Nanobody replacements at a helix-and-loop surface of a bacterial transposase

The surface this nanobody covers lies on a bacterial IS116/IS110/IS902 transposase C-terminal domain-containing protein. It joins a proline-bearing stretch of helix and loop near the start of the target chain with a helix end and loop far along it.

Target sequence: MALEVEQRVLAHPLYPVLTSMPGVGVRIAARLLTEVACRAFASAAYLAAYAGLAPVTRRSGSSIRGEHPSRRGNKALKRALFLSAFAALRDPLSRAYYTRKMSQGKRHNQALIALARRRCDVLFAMMRDGTFYTPQGS

Starting nanobody: EVQLVESGGRLVRTGGSLRLSCAASGSTSSISLMGWFRQAPGKEREVVALIRIGDGSTWHADFVKGRFTISRDNAKNTVYLQMNSLKPEDTAVYYCAAYFISTYITYWGQGTQVTVSS

Co-folded model of the target and the binder:
């Protein structure tokens, strides 16, 4: 990503909103803004599908236009969200979810993909509402 | 469309205090976030503090933590930046910003100069 584009993203008002979430640092937030801010997603499910994290129960769309995800952005966004989920394992709630998935027979990567998908719901809501992350229901 | 008018920037001594104001007018009912950014000579614009209009929650950059406080007056669509313990490094043009989540548009004021002398 060009330095000037990255600088504009870092000055975006949603940048502090995104980085407030555990596991979302400078690089992940910049990726989210670059890939998501140029698109109007109707729901968290559409964001998850765009990133390639959607549940396997839906067929990939063959639509020529509309909300069909870009294949170039999809891989980079998926990797960013996967790595963000891994970094979030420091957070007790995220660790508990991961551990529960592992105890249910999921492999390491399957558990992290499940966590990343869960985190898409939170990220979508934060971007939609401009809300800073709340680590628990204080 | 919204217009933002900043005020309060001036020359102050190191250790001094200053309060910036930003009045928003026009179609203000859908503003999602308001806040302050700054740009020092030769540097990129950087976020200083934000306030969420819906619930009043705030965020401050680490480099101003404990020294600057953002606040607002809902009745007047005005946000403030209380700046305490000012340092020469705080010298910059301070810009008010209003962000509309529904349109992804950020509106900017013209800026107000803050200069901190030793």
């Amino acid at each position: 990503m060009a330095l000037e584009v990255e600088q504009r993203v870092l000055a975006h008002p949603l940048y502090p909103v995104l980085t407030s979430m555990p596991g979302v640092g400078v690089r992940i937030a910049a990726r989210l803004l670059t890939e998501v801010a140029c698109r109007a997603f109707a729901s968290a499910a559409y964001l998850a599908a765009y990133a390639g994290l959607a549940p396997v129960t839906r067929r990939s769309g063959s639509s020529i236009r509309g909300e069909h995800p870009s294949r170039r952005g999809n891989k980079a966004l998926k990797r960013a969200l996967f790595l963000s989920a891994f970094a979030a394992l420091r957070d007790p709630l995220s660790r508990a979810y991961y551990t529960r998935k592992m105890s249910q027979g999921k492999r390491h990567n399957q558990a992290l993909i499940a966590l990343a998908r869960r985190r898409c719901d939170v990220l979508f809501a934060m971007m939609r509402d401009g809300t800073f992350y709340t680590p628990q229901g204080s | 469309e919204v217009q933002l008018v900043e005020s309060g920037g001036r020359l102050v001594r190191t250790g001094g205090s200053l309060r910036l104001s930003c009045a928003a007018s026009g179609s203000t009912s859908s503003i999602s976030l308001m806040g302050w950014f700054r740009q020092a000579p030769g540097k990129e614009r950087e976020v200083v503090a934000l306030i969420r209009i819906g619930d009043g929650s705030t965020w401050h950059a680490d480099f101003v933590k404990g020294r600057f406080t953002i606040s607002r007056d809902n009745a007047k669509n005005t946000v403030y930046l209380q700046m305490n313990s000012l340092k020469p490094e705080d010298t910059a043009v301070y810009y008010c910003a209003a962000y509309f989540i529904s349109t992804y548009i950020t509106y900017w004021g013209q800026g107000t100069q803050v200069t901190v002398s030793s």

Numbering is sequential along each chain, without an antibody scheme. All structures and binding changes here are computational predictions, not experimental observations. Each trial modifies the working design, the best so far, and is compared with it.

The first trial is Leu50Asp, in CDR2, where leucine rests against target Pro13, Pro16 and Phe132. The calculation strongly disfavors it and finds no reliable binding pose. Burying a charge among these nonpolar rings is probably costly.

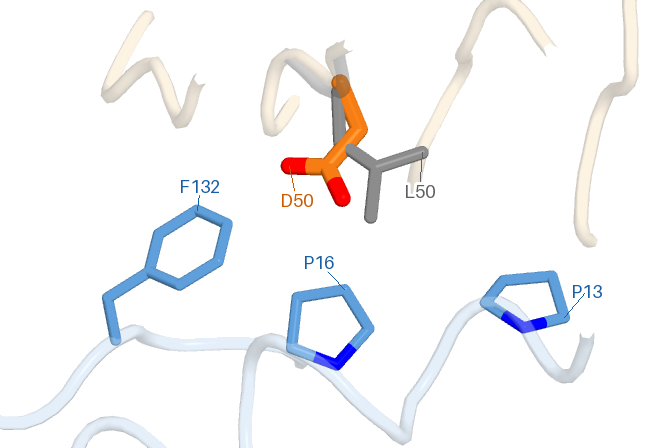
Leu50Asp is overlaid on the earlier pose, with the old side chain gray, the new one orange, and target Pro13, Pro16 and Phe132 blue. Dashes in these pictures mark polar contacts in a single prediction; only those that persist from model to model count as bonds in the text.

Tyr99Gln replaces a CDR3 ring that lies against target His12, Pro13 and Leu14. The variant ranks far lower and cannot be placed with confidence. Glutamine likely lacks the broad face needed to cover this patch.

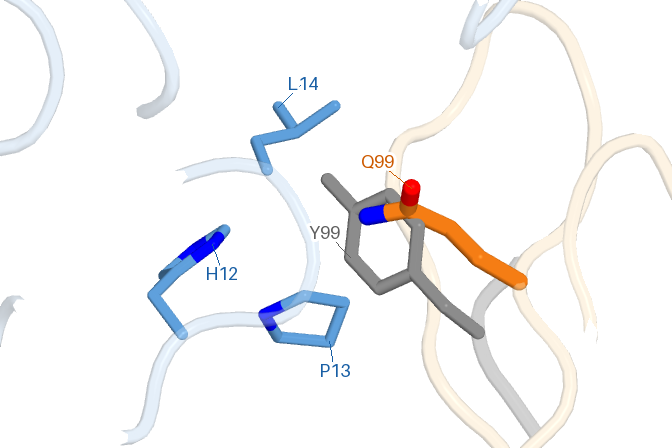
Tyr99Gln is shown with target His12, Pro13 and Leu14.

Leu33Thr and Phe100Ile come together. The CDR1 leucine touches target Pro13, while the CDR3 phenylalanine has no consistent target contact. The predicted effect is strongly negative, with no dependable pose. Lost nonpolar contact or an altered CDR3 shape could be responsible, and the trial cannot separate them.

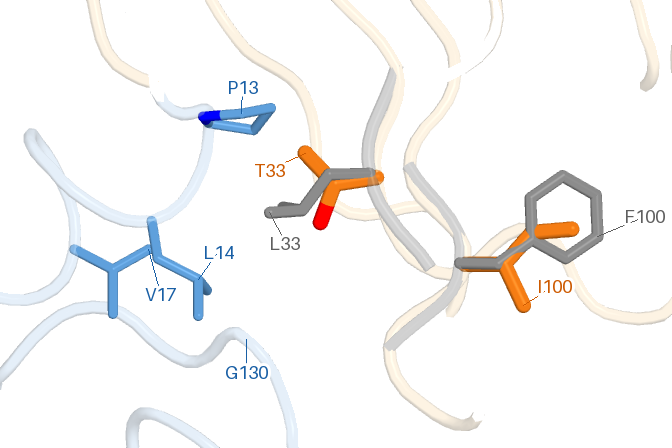
Leu33Thr and Phe100Ile are overlaid on the earlier pose beside target Pro13, Leu14, Val17 and Gly130.

Ile101Val shortens a CDR3 side chain that meets target Arg128 and Asp129. The calculation favors it, and it enters the working design. Valine keeps both partners, and binder Arg52 gains a hydrogen bond to the backbone of target Gly130, perhaps because the loops settle differently.

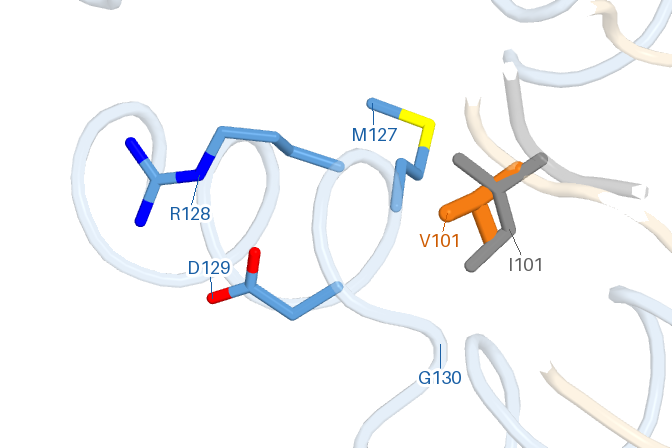
Ile101Val is shown with target Met127 through Gly130.

Arg52His changes a CDR2 residue that hydrogen bonds to the target backbone at Asp129 and Gly130 and touches Thr131. It ranks higher and is carried forward. Histidine keeps the Asp129 bond and lies against Gly130 and Thr131. A more compact fit may outweigh the lost bond.

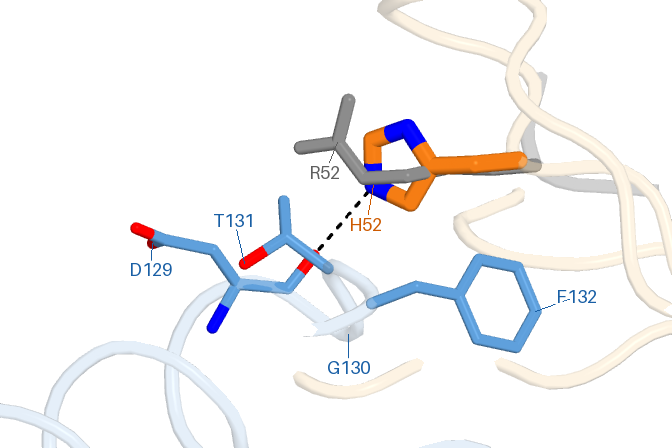
Arg52His is shown with target Asp129 through Phe132.

His52Gln alters that same loop contact, alongside Thr106Leu at a CDR3 position touching target Pro13. The pair ranks far lower. Leu106 still meets Pro13, but Gln52 shifts to Thr131 and Phe132, bonding to the latter's backbone. Binder Ser32 and Tyr99 gain bonds to the target backbone, while binder Leu33 and Leu50 lose Pro13 and binder Phe37 loses Ala11. The added bonds apparently cannot repay the lost packing, though neither replacement can be blamed alone.

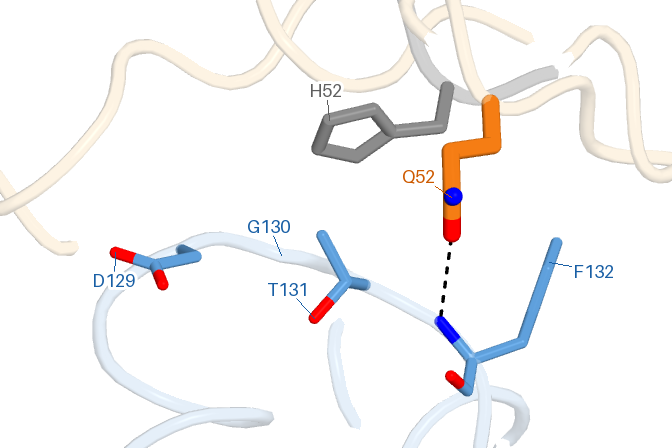
His52Gln is shown with target Asp129 through Phe132.

Tyr99Trp enlarges the ring that contacts target His12, Pro13 and Leu14. It is strongly disfavored by the calculation. Tryptophan retains Pro13 and Leu14 but loses His12; binder Leu33 gains target Gly130, and binder Val47 loses target Pro16. The larger ring may shift the whole nanobody.

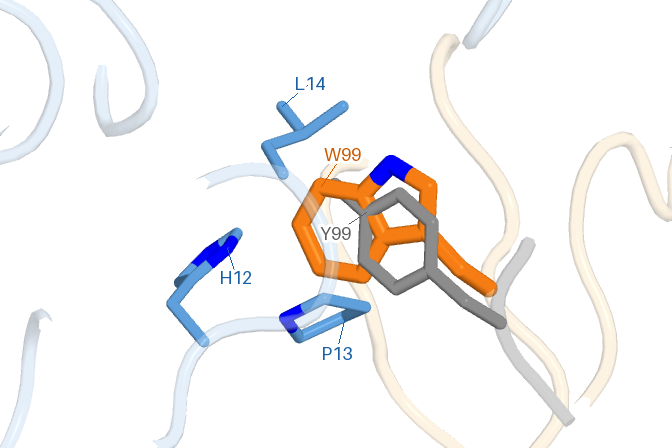
Tyr99Trp is shown with target His12, Pro13 and Leu14.

His52Asn is tried with Val101Arg. The histidine bonds to target Asp129 and touches Gly130 and Thr131, while the valine contacts Arg128 and Asp129. The predicted effect is positive, and both replacements join the working design. Asn52 bonds to the backbone of Asp129 and Gly130, and Arg101 keeps valine's partners. Binder Ser32 and Tyr99 gain bonds to the backbone of target Asp129 and Met127, respectively, and Tyr99 also meets Gly130. Together, the changes seem to improve the fit around the helix end, where backbone groups are often free to take partners.

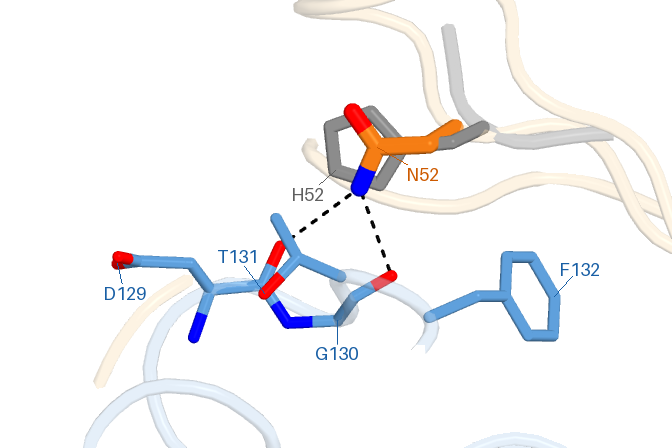
His52Asn is shown with target Asp129 through Phe132.

Leu33Gln puts an amide where leucine now contacts target Pro13 and Phe132. It ranks far lower, and no convincing pose emerges. This suggests a need for nonpolar character, consistent with the earlier trial involving threonine.

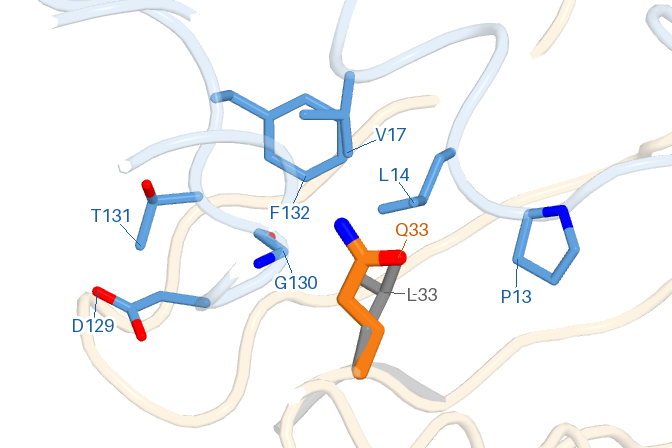
Leu33Gln is overlaid on the earlier pose near target Pro13, Leu14, Val17 and Asp129 through Phe132.

Asn52Trp replaces the amide bonded to the backbone of target Asp129 and Gly130. The predicted effect is large and negative, leaving the pose uncertain. A bulky, rigid indole probably cannot approach the backbone as asparagine, histidine or flexible arginine can.

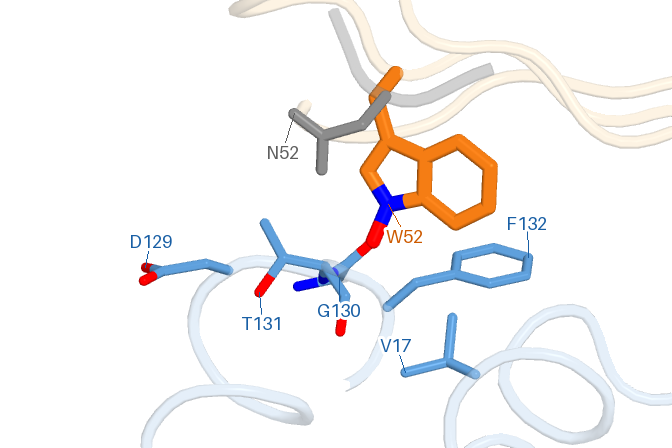
Asn52Trp is shown with target Val17 and Asp129 through Phe132.

Arg101Val restores valine where arginine lies along target Arg128 and Asp129. The calculation disfavors it. Valine touches only Arg128, the bonds from binder Ser32 and Tyr99 to the target backbone disappear, and Tyr99 loses Gly130. This isolates a benefit from arginine when Asn52 is present, possibly through support of neighboring contacts, as no salt bridge is predicted.

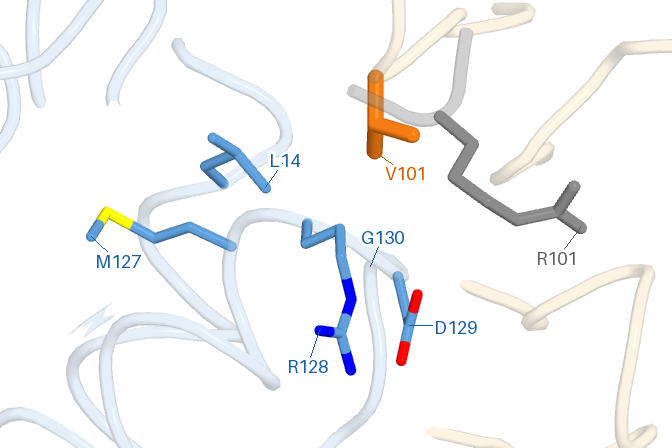
Arg101Val is shown with target Leu14 and Met127 through Gly130.

Ser32Asn lengthens the CDR1 side chain bonded to the backbone of target Asp129. The variant ranks lower. Asparagine rests on Asp129 and bonds to its backbone and that of Arg128, but binder Tyr99 loses Gly130, and binder Arg101 approaches the similarly charged target Arg128. The extra bond may come at the expense of the surrounding fit.

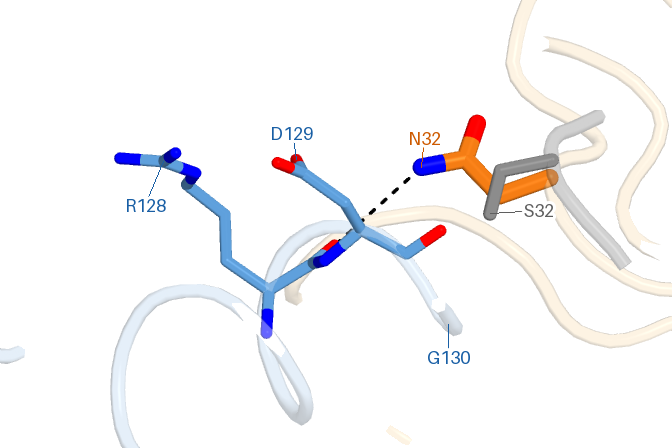
Ser32Asn is shown with target Arg128, Asp129 and Gly130.

Ser57Gly removes a CDR2 side chain that only grazes target Phe132. The ranking is essentially unchanged, so serine stays. Glycine's contact is just as marginal. Binder Arg101 again nears target Arg128, so that proximity alone is unlikely to explain the previous result.

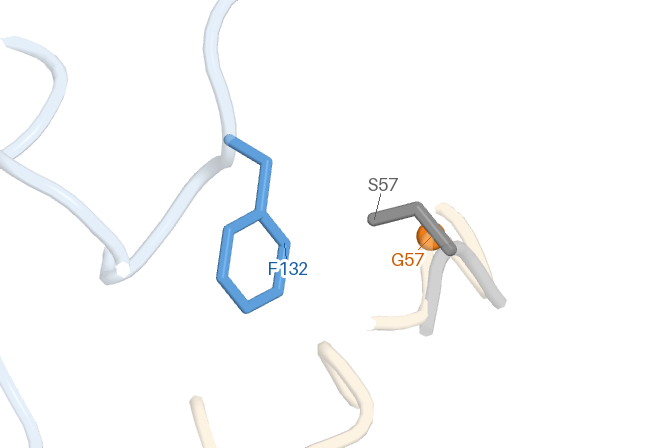
Ser57Gly is shown with target Phe132.

Trp59Val replaces a CDR2 ring spanning target Pro16 and Phe132. Its predicted effect is negative. Valine keeps Phe132 but loses Pro16, suggesting that reach matters here as well as nonpolar character.

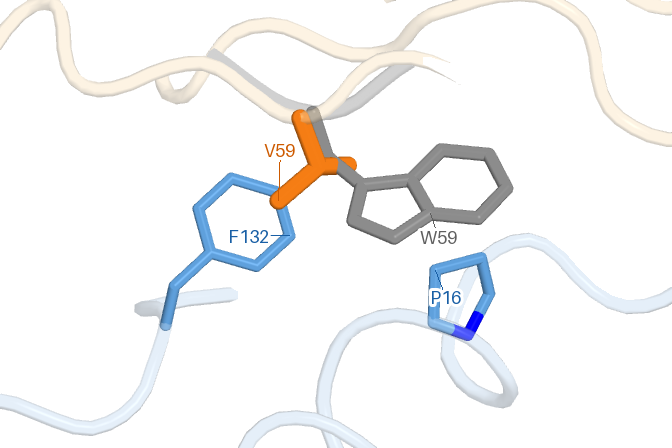
Trp59Val is shown with target Pro16 and Phe132.

Tyr99Asp changes a residue that now contacts target Leu14 and Gly130 and bonds to the Met127 backbone. The calculation strongly disfavors it. Aspartate scarcely reaches Leu14, binder Ser32 loses its Asp129 bond, and binder Tyr104 loses target Val36. A short, charged group probably supplies neither tyrosine's packing nor its well-placed hydroxyl.

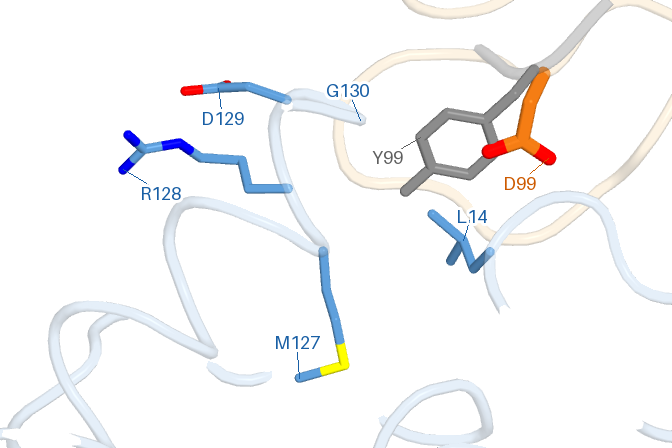
Tyr99Asp is shown with target Leu14 and Met127 through Gly130.

Thr106Ala trims a side chain touching target Pro13. The predicted effect is about neutral, and threonine is retained. Alanine still touches Pro13, binder Tyr99 gains a bond to the Arg128 backbone, and the backbone of binder Tyr104 bonds to target His12. The threonine hydroxyl appears dispensable.

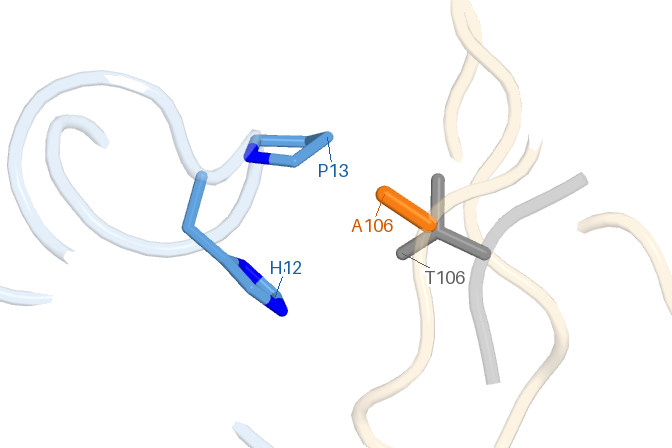
Thr106Ala is shown with target His12 and Pro13.

Ser57Asn enlarges the residue that brushes target Phe132. It ranks about level and is not adopted. Asparagine makes only glancing contact with target Phe132 and Thr134, as might be expected at the rim of an interface.

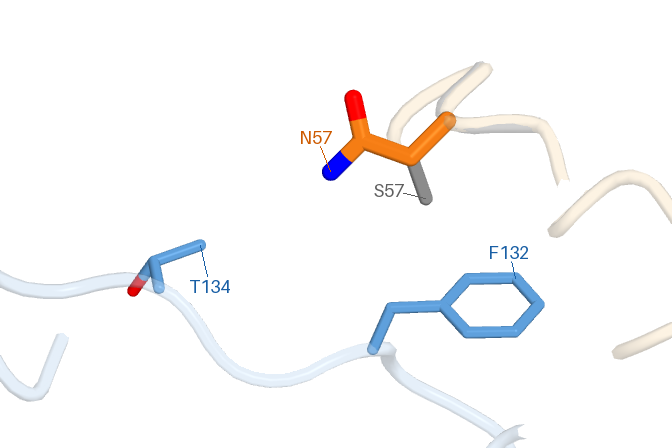
Ser57Asn is shown with target Phe132 and Thr134.

The best design overall comes from the His52Asn and Val101Arg trial, and differs from the start by Arg52Asn and Ile101Arg. It ranks far higher than the starting nanobody, and its interface is predicted with moderate confidence.

Final nanobody: EVQLVESGGRLVRTGGSLRLSCAASGSTSSISLMGWFRQAPGKEREVVALINIGDGSTWHADFVKGRFTISRDNAKNTVYLQMNSLKPEDTAVYYCAAYFRSTYITYWGQGTQVTVSS

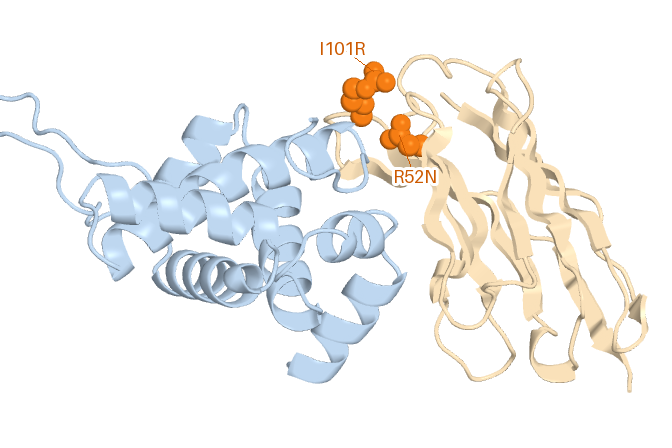
The final complex shows the target in pale blue and the binder in pale orange, with Arg52Asn and Ile101Arg as orange spheres.

The predictions favor nonpolar cover over target Pro13, Pro16 and Phe132, supplied by binder Leu33, Leu50 and the broad ring of Trp59. Binder Phe37, Val47 and Tyr104 add packing, though they are never replaced here. At binder position 99, tyrosine is strongly preferred to glutamine, aspartate and tryptophan, apparently for its size and hydroxyl.

Along target Met127 to Gly130, the predictions favor hydrogen bonds to the backbone from a small Ser32, a compact polar residue such as Asn52, and Tyr99, with Arg101 alongside. Binder position 57 tolerates glycine or asparagine, and 106 tolerates alanine. The calculations argue against polar groups at 33 or 50, tryptophan at 52, a small residue at 59, and extra hydrogen bonds gained at the cost of existing packing.